# Reviewing a minibinder against a Rhodococcus phosphopantetheine-binding protein

The site on this phosphopantetheine-binding protein from Rhodococcus sp. BP22 mixes greasy side chains with hydroxyls and charges on a largely helical surface. The chemical problem was to cover the hydrocarbon without stranding polar groups away from water or a partner.

Target sequence: PELGRKSEFRSPETVQQQKIADVFTELLDGRRIGIDESFFDLGGNSLVATRLVARVNAELGTGLRVLDLFEAPTIEELALRAESSEARGVRPVLGVVERPSVIPLS

Starting binder, 88 residues: PPWLRLEADAAKELAEAFFERYGRDDEDFRRAKREFMNAIERWEENGRVEELIEAIQRLIDEMRKAGTERARLYARFLQDFKDELRAQ

Predicted structure:
Amino acid sequence: PELGRKSEFRSPETVQQQKIADVFTELLDGRRIGIDESFFDLGGNSLVATRLVARVNAELGTGLRVLDLFEAPTIEELALRAESSEARGVRPVLGVVERPSVIPLS
Amino acid sequence: PPWLRLEADAAKELAEAFFERYGRDDEDFRRAKREFMNAIERWEENGRVEELIEAIQRLIDEMRKAGTERARLYARFLQDFKDELRAQ
């Protein structure tokens, strides 16, 4: 742990990272996870991944998908994806969520 | 239950991602994916789970033929989903 003042793993640096880290810690048996460690290197699997994504979405109000975790498997990367998922799930301009799913021609 | 719905959504996305990356030229996977999507729709409408379980198994079998680590992770997710459906 080459940081001297910090723990071996890089600690969360934002509120979003902290919330995601709390979910990681709870779901991965209470172990502490640096924000640059891969979910899949820590023994996580796709079932735990679904629960993690659902919990993160509930805590942050985002629209992450499990596929996002496959592509962004660290807390740091997932937090960045969560920001993009907010834009996808809630319009970044003044609008509200516009995608009602009751379009018959789909 | 809400967890099963979320796992079903994830399963659909993984099947599509696998098709795009590995299965585009694979007629057996295309058929397995189509059967899976139809079975999920029926499960959502009627609660019929047995066709879905069988369709999931066929999809798992096709993914395992790819022999890559990513395909193995996708198949493991589907296996867990199938097991949870059986527990209902």
């Amino acid at each position: 742990p080459e940081l001297g003042r910090k723990s071996e793993f890089r600690s969360p640096e934002t509120v979003q990272q902290q919330k995601i880290a709390d979910v990681f810690t709870e779901l991965l048996d209470g172990r502490r996870i640096g924000i640059d460690e891969s979910f899949f290197d820590l023994g996580g699997n796709s079932l735990v991944a679904t629960r993690l994504v659902a919990r993160v979405n509930a805590e942050l109000g985002t629209g992450l998908r499990v596929l996002d975790l496959f592509e962004a498997p660290t807390i740091e990367e997932l937090a960045l994806r969560a920001e993009s998922s907010e834009a996808r799930g809630v319009r970044p301009v003044l609008g509200v969520v516009e995608r009602p799913s009751v379009i018959p021609l789909s | 239950p809400p967890w099963l719905r979320l796992e079903a959504d994830a399963a659909k996305e993984l099947a599509e991602a696998f098709f795009e990356r590995y299965g585009r030229d694979d007629e057996d996977f295309r058929r397995a994916k189509r059967e899976f999507m139809n079975a999920i729709e029926r499960w959502e409408e009627n609660g019929r789970v047995e066709e879905l379980i069988e369709a999931i198994q066929r999809l798992i079998d096709e993914m395992r033929k790819a022999g890559t680590e990513r395909a193995r992770l996708y198949a493991r997710f589907l296996q867990d989903f199938k097991d949870e459906l059986r527990a209902q």

Every gain, loss and unchanged result described here was a computational estimate, as was every structure.

At the start, the binder met the target with helices 1 and 4, covering target Ser46, Leu47 and Thr50 along one stretch and Arg65, Val66, Leu67 and Phe70 along another. Each step made substitutions in the current lead and was judged against it.

## Arginine in place of Phe77

This variant scored far below the starting design. Phe77, on binder helix 4, had rested against target Ser46; with arginine, the complex could not be modelled reliably. A flexible, charged chain was probably a poor replacement for a ring at the interface.

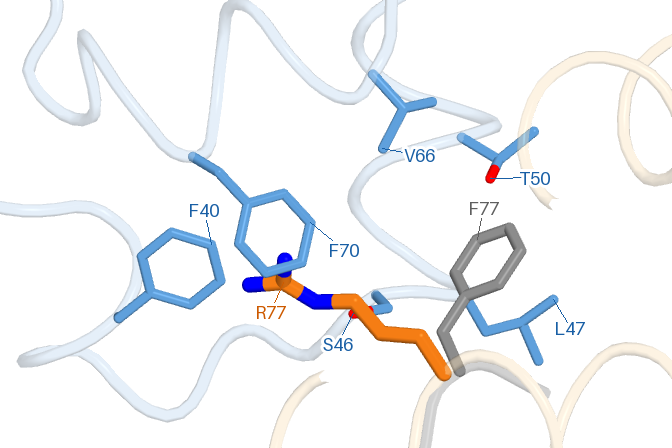
Arginine in place of Phe77, overlaid on the earlier pose near target Ser46, Val66 and Phe70, with the old side chain gray, the new one orange and target residues blue. Only one of the repeated predictions is pictured each time, with dashes for its possible hydrogen bonds; some don't hold up in repeat predictions, and the text doesn't count them.

## Arginine in place of Glu84

The substitution scored far above the starting design and was carried forward. Glutamate on helix 4 had simply leaned on target Leu47, whereas arginine kept that contact and hydrogen-bonded to target Ser46. The binder also shifted, bringing its Trp3 onto target Leu47, its Leu6 onto target Thr50 and its Glu7 into a hydrogen bond with target Ser46. Arginine's reach and hydrogen-bond donors may have encouraged this fuller fit.

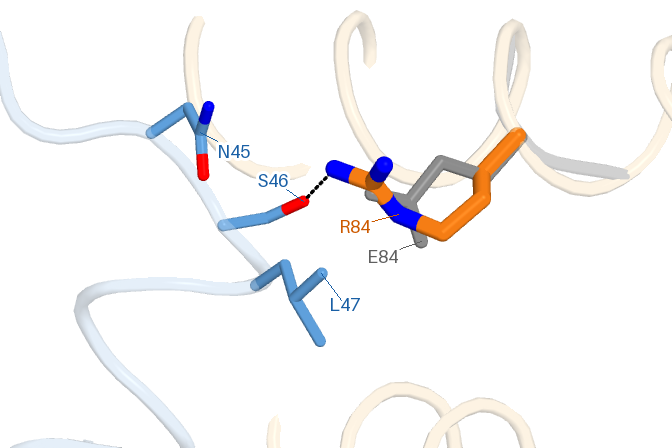
Arginine in place of Glu84 near target Asn45, Ser46 and Leu47, with the old binder overlaid on the new pose.

## Methionine in place of Glu7, glutamine of Arg21, arginine of Tyr74 and tryptophan of Phe77

Together these scored far below the current lead. Binder Arg74 kept contact with target Phe70 and added a salt bridge to target Glu71, but Trp77 lost target Val66, and Met7 gave up hydrogen bonds to target Ser46 and Leu47. Binder Asp80 replaced Arg84 as a hydrogen-bond partner of Ser46, while position 21 stayed out of contact. The larger ring may have fitted badly, though no substitution was isolated.

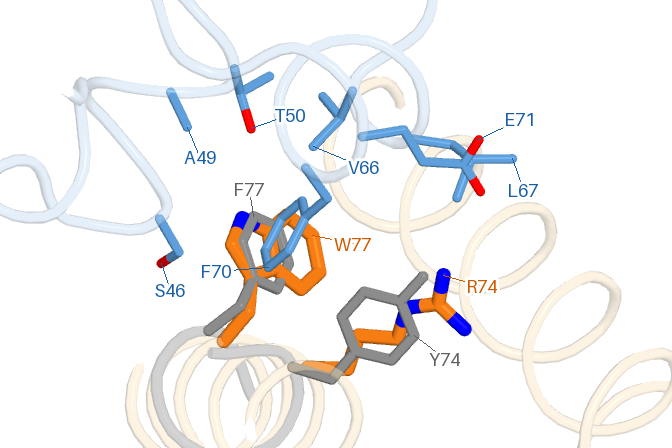
Tryptophan in place of Phe77 and arginine in place of Tyr74, near target Ser46, Val66, Phe70 and Glu71.

## Valine in place of Leu14, valine of Arg70 and tyrosine of Arg76

The result was a score far below the current lead. Leu14 on helix 1 had covered target Leu67 and Phe70; the shorter valine only grazed Val66 and Phe70. On helix 4, position 70 lost target Glu71, and position 76 lost hydrogen bonds to the target backbone at Phe40 and Gly44. The binder shifted and shed further packing, suggesting several losses acting together.

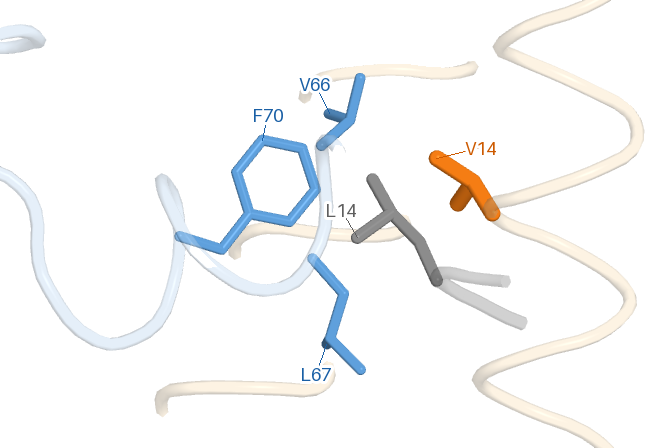
Valine in place of Leu14, beside target Val66, Leu67 and Phe70.

## Threonine in place of Leu6, leucine of Arg70 and glutamine of Phe77

This combination scored far below the current lead and yielded no dependable placement. Binder Leu6 had touched target Thr50, Arg70 had touched target Glu71, and Phe77 had spanned target Ser46, Val66 and Phe70. Trading that ring for a polar amide was a plausible cause, given the earlier arginine result at 77.

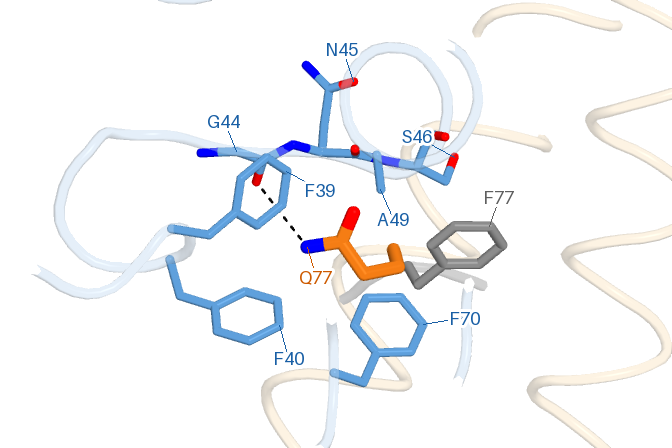
Glutamine in place of Phe77, near target Phe40, Ser46 and Phe70.

## Tyrosine in place of Lys33

Tyrosine scored below the current lead. Neither residue at this helix 2 position made lasting contact with the target, so the contacts did not explain the decline.

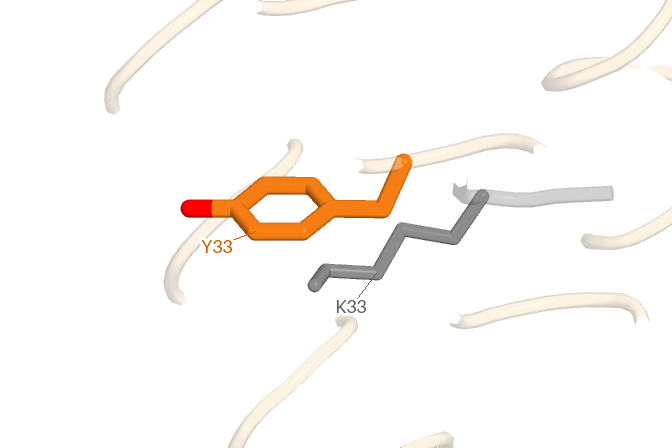
Tyrosine in place of Lys33, with no target residue near enough to draw.

## Tryptophan in place of Glu13, methionine of Leu14, glycine of Leu73 and glutamate of Arg84

These scored far below the current lead, leaving the binding geometry uncertain. The original helix 1 pair had covered target Arg65, Leu67 and Phe70, and Leu73 had met target Phe40 and Phe70. Reversing the earlier gain at 84 probably contributed, and glycine may have loosened helix 4.

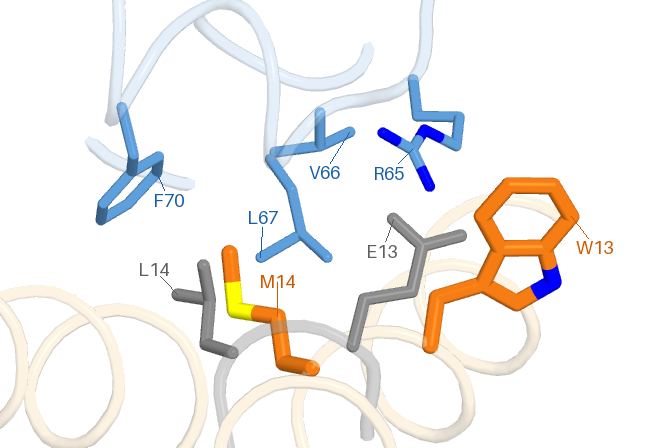
Tryptophan in place of Glu13 and methionine in place of Leu14, near target Arg65, Val66, Leu67 and Phe70.

## Serine in place of Ala10, valine of Leu14, phenylalanine of Arg70 and tryptophan of Phe81

The variant scored below the current lead. Ser10 on helix 1 added a hydrogen bond to target Thr50, but binder Leu6 lost that residue, and Val14 no longer reached target Leu67. Positions 70 and 81 kept similar contacts. Valine again appeared too short at 14.

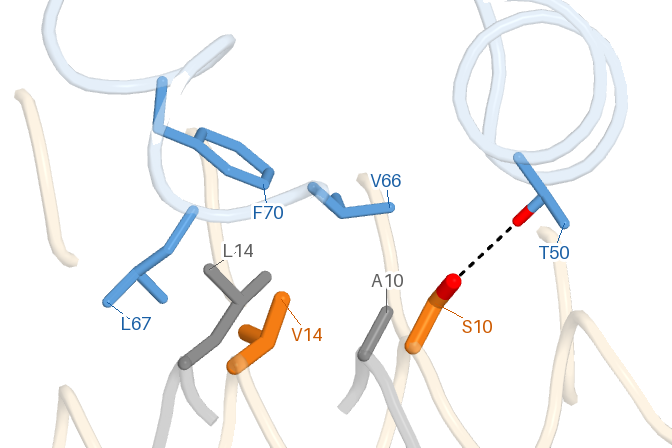
Valine in place of Leu14 and serine in place of Ala10, near target Thr50, Val66, Leu67 and Phe70.

## Proline in place of Leu6, methionine of Glu7, glycine of Ala10 and arginine of Leu73

This set scored above the current lead, and all four were kept. Met7 exchanged glutamate's hydrogen bonds for packing across target Ser46, Leu47 and Thr50. Pro6 and Gly10 only brushed the target, while Arg73 preserved contact with target Phe40 and Phe70. Binder Glu13 gained hydrogen bonds to the target backbone at Val66 and Leu67, and binder Asp80 took over Arg84's bond to target Ser46.

Proline and glycine usually cost helix stability, but their smaller size may have let helix 1 settle differently. Methionine had also appeared in a losing combination and could not be credited alone.

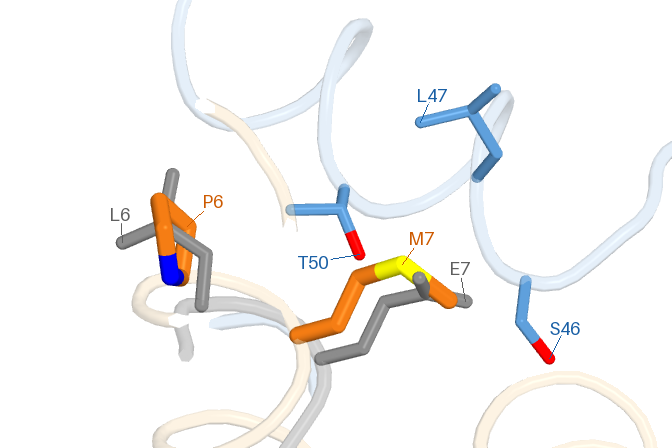
Methionine in place of Glu7 and proline in place of Leu6, beside target Ser46, Leu47 and Thr50.

## Arginine in place of Leu14, phenylalanine of Tyr74, histidine of Phe77 and asparagine of Arg84

The score fell far below the current lead, and no trustworthy arrangement emerged. Binder Leu14, Tyr74 and Phe77 had all met target Phe70, while Arg84 had lain against target Leu47. Added charge and polarity likely disrupted the hydrophobic cluster.

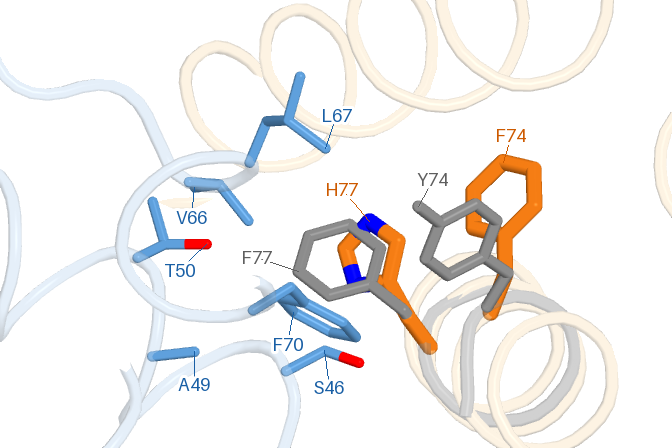
Histidine in place of Phe77 and phenylalanine in place of Tyr74, overlaid on the earlier pose near target Ser46, Val66 and Phe70.

## Aspartate in place of Pro1, valine of Ile60 and glutamate of Ala66

Scoring above the current lead, this trio was carried forward. Neither the N-terminal position nor the two on helix 3 engaged the target steadily, before or after. Binder Asp80 lost a hydrogen bond to the backbone of target Ser46, which left the gain unexplained.

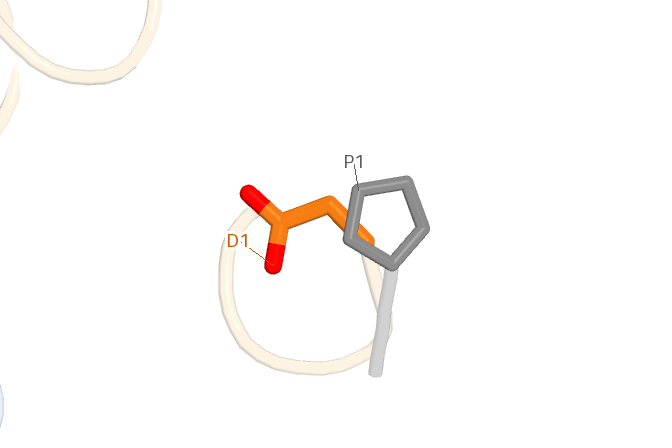
Aspartate in place of Pro1, with no target residue within drawing range.

## Valine in place of Glu13, serine of Arg73, asparagine of Arg76 and methionine of Arg84

This step scored far below the current lead. Val13 touched target Leu67 but could not reproduce glutamate's bonds to the target backbone. Ser73 lost target Phe40, Met84 lost target Leu47, and position 76 remained marginal. The accumulated losses on both helices probably mattered.

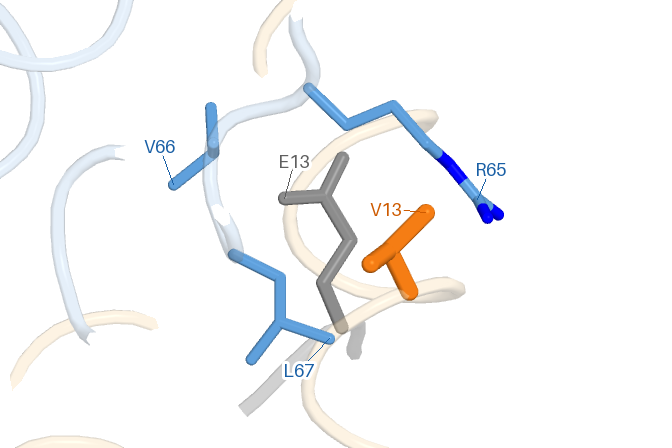
Valine in place of Glu13, beside target Arg65, Val66 and Leu67.

## Serine in place of Ala17, valine of Tyr74 and tyrosine of Arg76

These substitutions scored below the current lead. Ser17 still met target Leu67, Val74 still met target Phe70, and Tyr76 skimmed target Gly44. Binder Arg21 and Arg70 gained salt bridges to target Glu71, and Leu14 reached target Val66, but Glu13 lost its bond to the Leu67 backbone. The additions apparently did not offset that loss or the reduced hydrophobic cover.

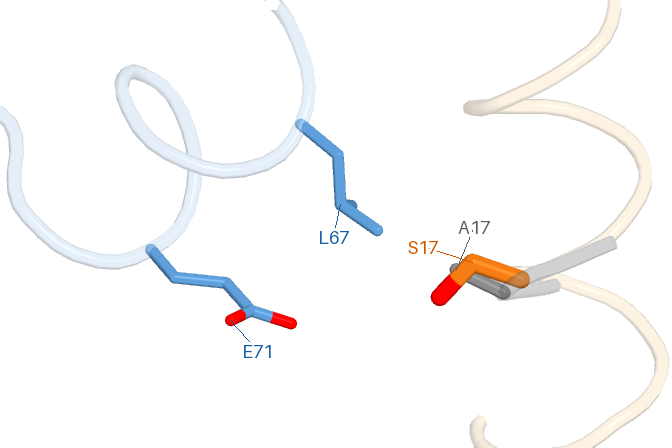
Serine in place of Ala17, near target Leu67 and Glu71.

## Arginine in place of Glu20

The charge reversal scored about level with the current lead and was not kept. This helix 1 position had no persistent target contact with either charge.

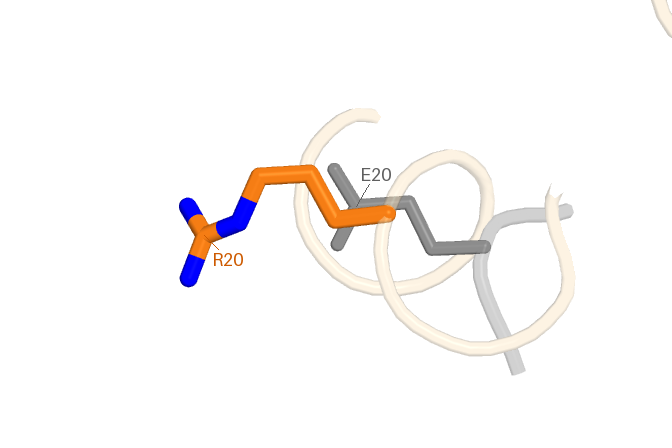
Arginine in place of Glu20, with no target residue close enough to show.

## Threonine in place of Phe77

Threonine scored far below the current lead. It still touched target Ser46 and Phe70 but missed Val66. Binder Glu13 lost its bond to the target Leu67 backbone, and Asp80's bond moved to the backbone of target Ser46. This single substitution suggested that phenylalanine's broad ring supported the surrounding interface.

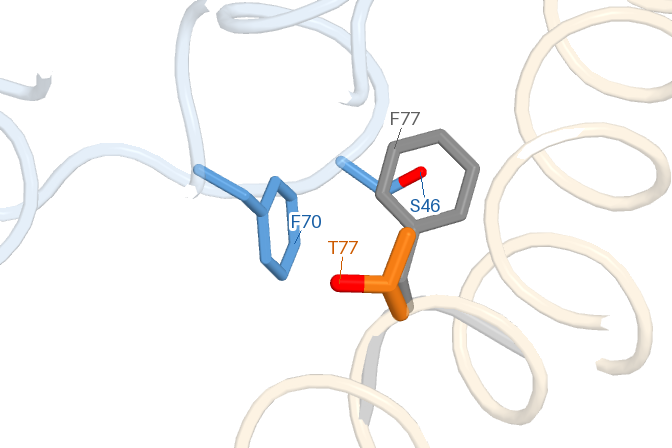
Threonine in place of Phe77 near target Ser46 and Phe70, with the old binder overlaid on the new pose.

## Glutamine in place of Glu13, arginine of Phe19, arginine of Glu35 and alanine of Arg76

The variant roughly matched the current lead and was set aside. Gln13 retained contact with target Arg65 and both bonds to the target backbone, suggesting that hydrogen bonding mattered more there than charge. Positions 19 and 35 remained out of contact, and 76 stayed peripheral.

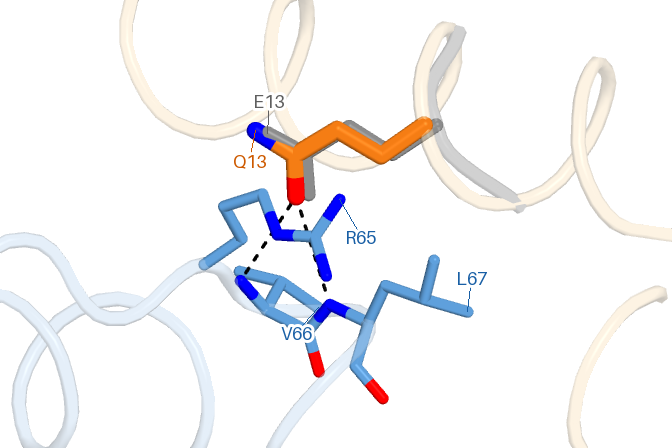
Glutamine in place of Glu13, beside target Arg65, Val66 and Leu67.

## Arginine in place of Glu13, isoleucine of Leu14, isoleucine of Phe77 and valine of Arg84

This group scored far below the current lead and could not be placed with confidence. The replaced residues had engaged both stretches of the site. Arginine's side chain could not accept hydrogen bonds as Glu13 had, and the three beta-branched residues may have suited the helices and their packing poorly.

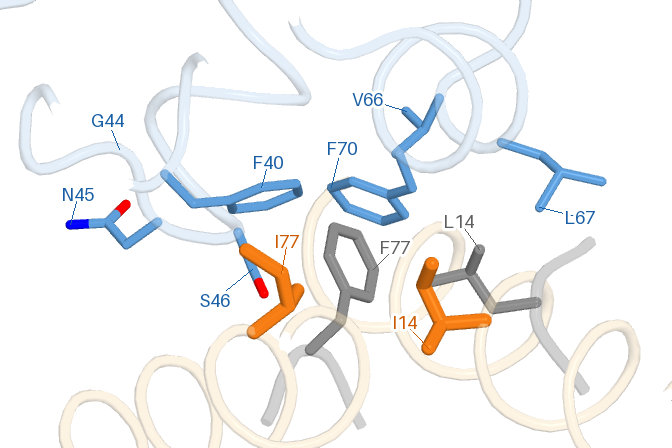
Isoleucine in place of both Phe77 and Leu14, near target Ser46, Val66, Leu67 and Phe70.

## The resulting design

The best design came from the step at positions 1, 60 and 66. It carried Asp1, Pro6, Met7, Gly10, Val60, Glu66, Arg73 and Arg84, scored far above the start, and had a confidently predicted interface.

Final sequence: DPWLRPMADGAKELAEAFFERYGRDDEDFRRAKREFMNAIERWEENGRVEELIEAIQRLVDEMRKEGTERARRYARFLQDFKDRLRAQ

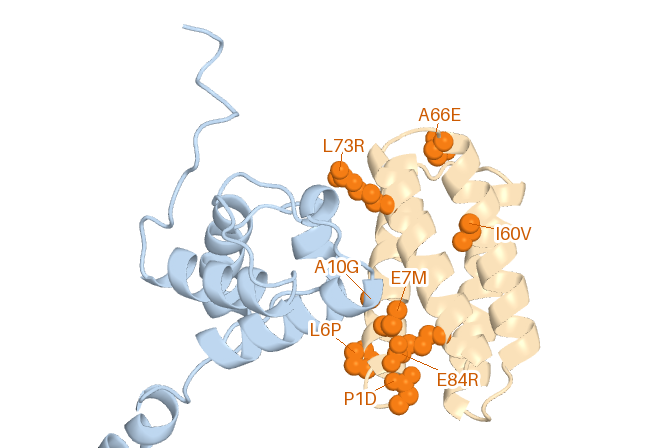
The final complex, with the target pale blue, the binder pale orange and side chains differing from the start as orange spheres.

## What the predictions favored

The predictions favored a hydrophobic cluster around target Val66, Leu67 and Phe70, built from binder Phe77, Leu14 and Tyr74 and flanked by Ala17 and Arg73. Phe77 had the firmest support, since every variant replacing it scored far lower.

Around target Ser46, Leu47 and Thr50, the preferred binder offered Trp3 and Met7 for packing, Asp80 for hydrogen bonding, and arginine rather than glutamate at 84. Position 13 appeared to need a long hydrogen-bond acceptor, glutamate or glutamine, for the target backbone at Val66 and Leu67.

The predictions argued against replacing the ring at 77 and, from combined substitutions only, against shortening Leu14, removing the acceptor at 13 or trading hydrophobic fit for salt bridges to target Glu71.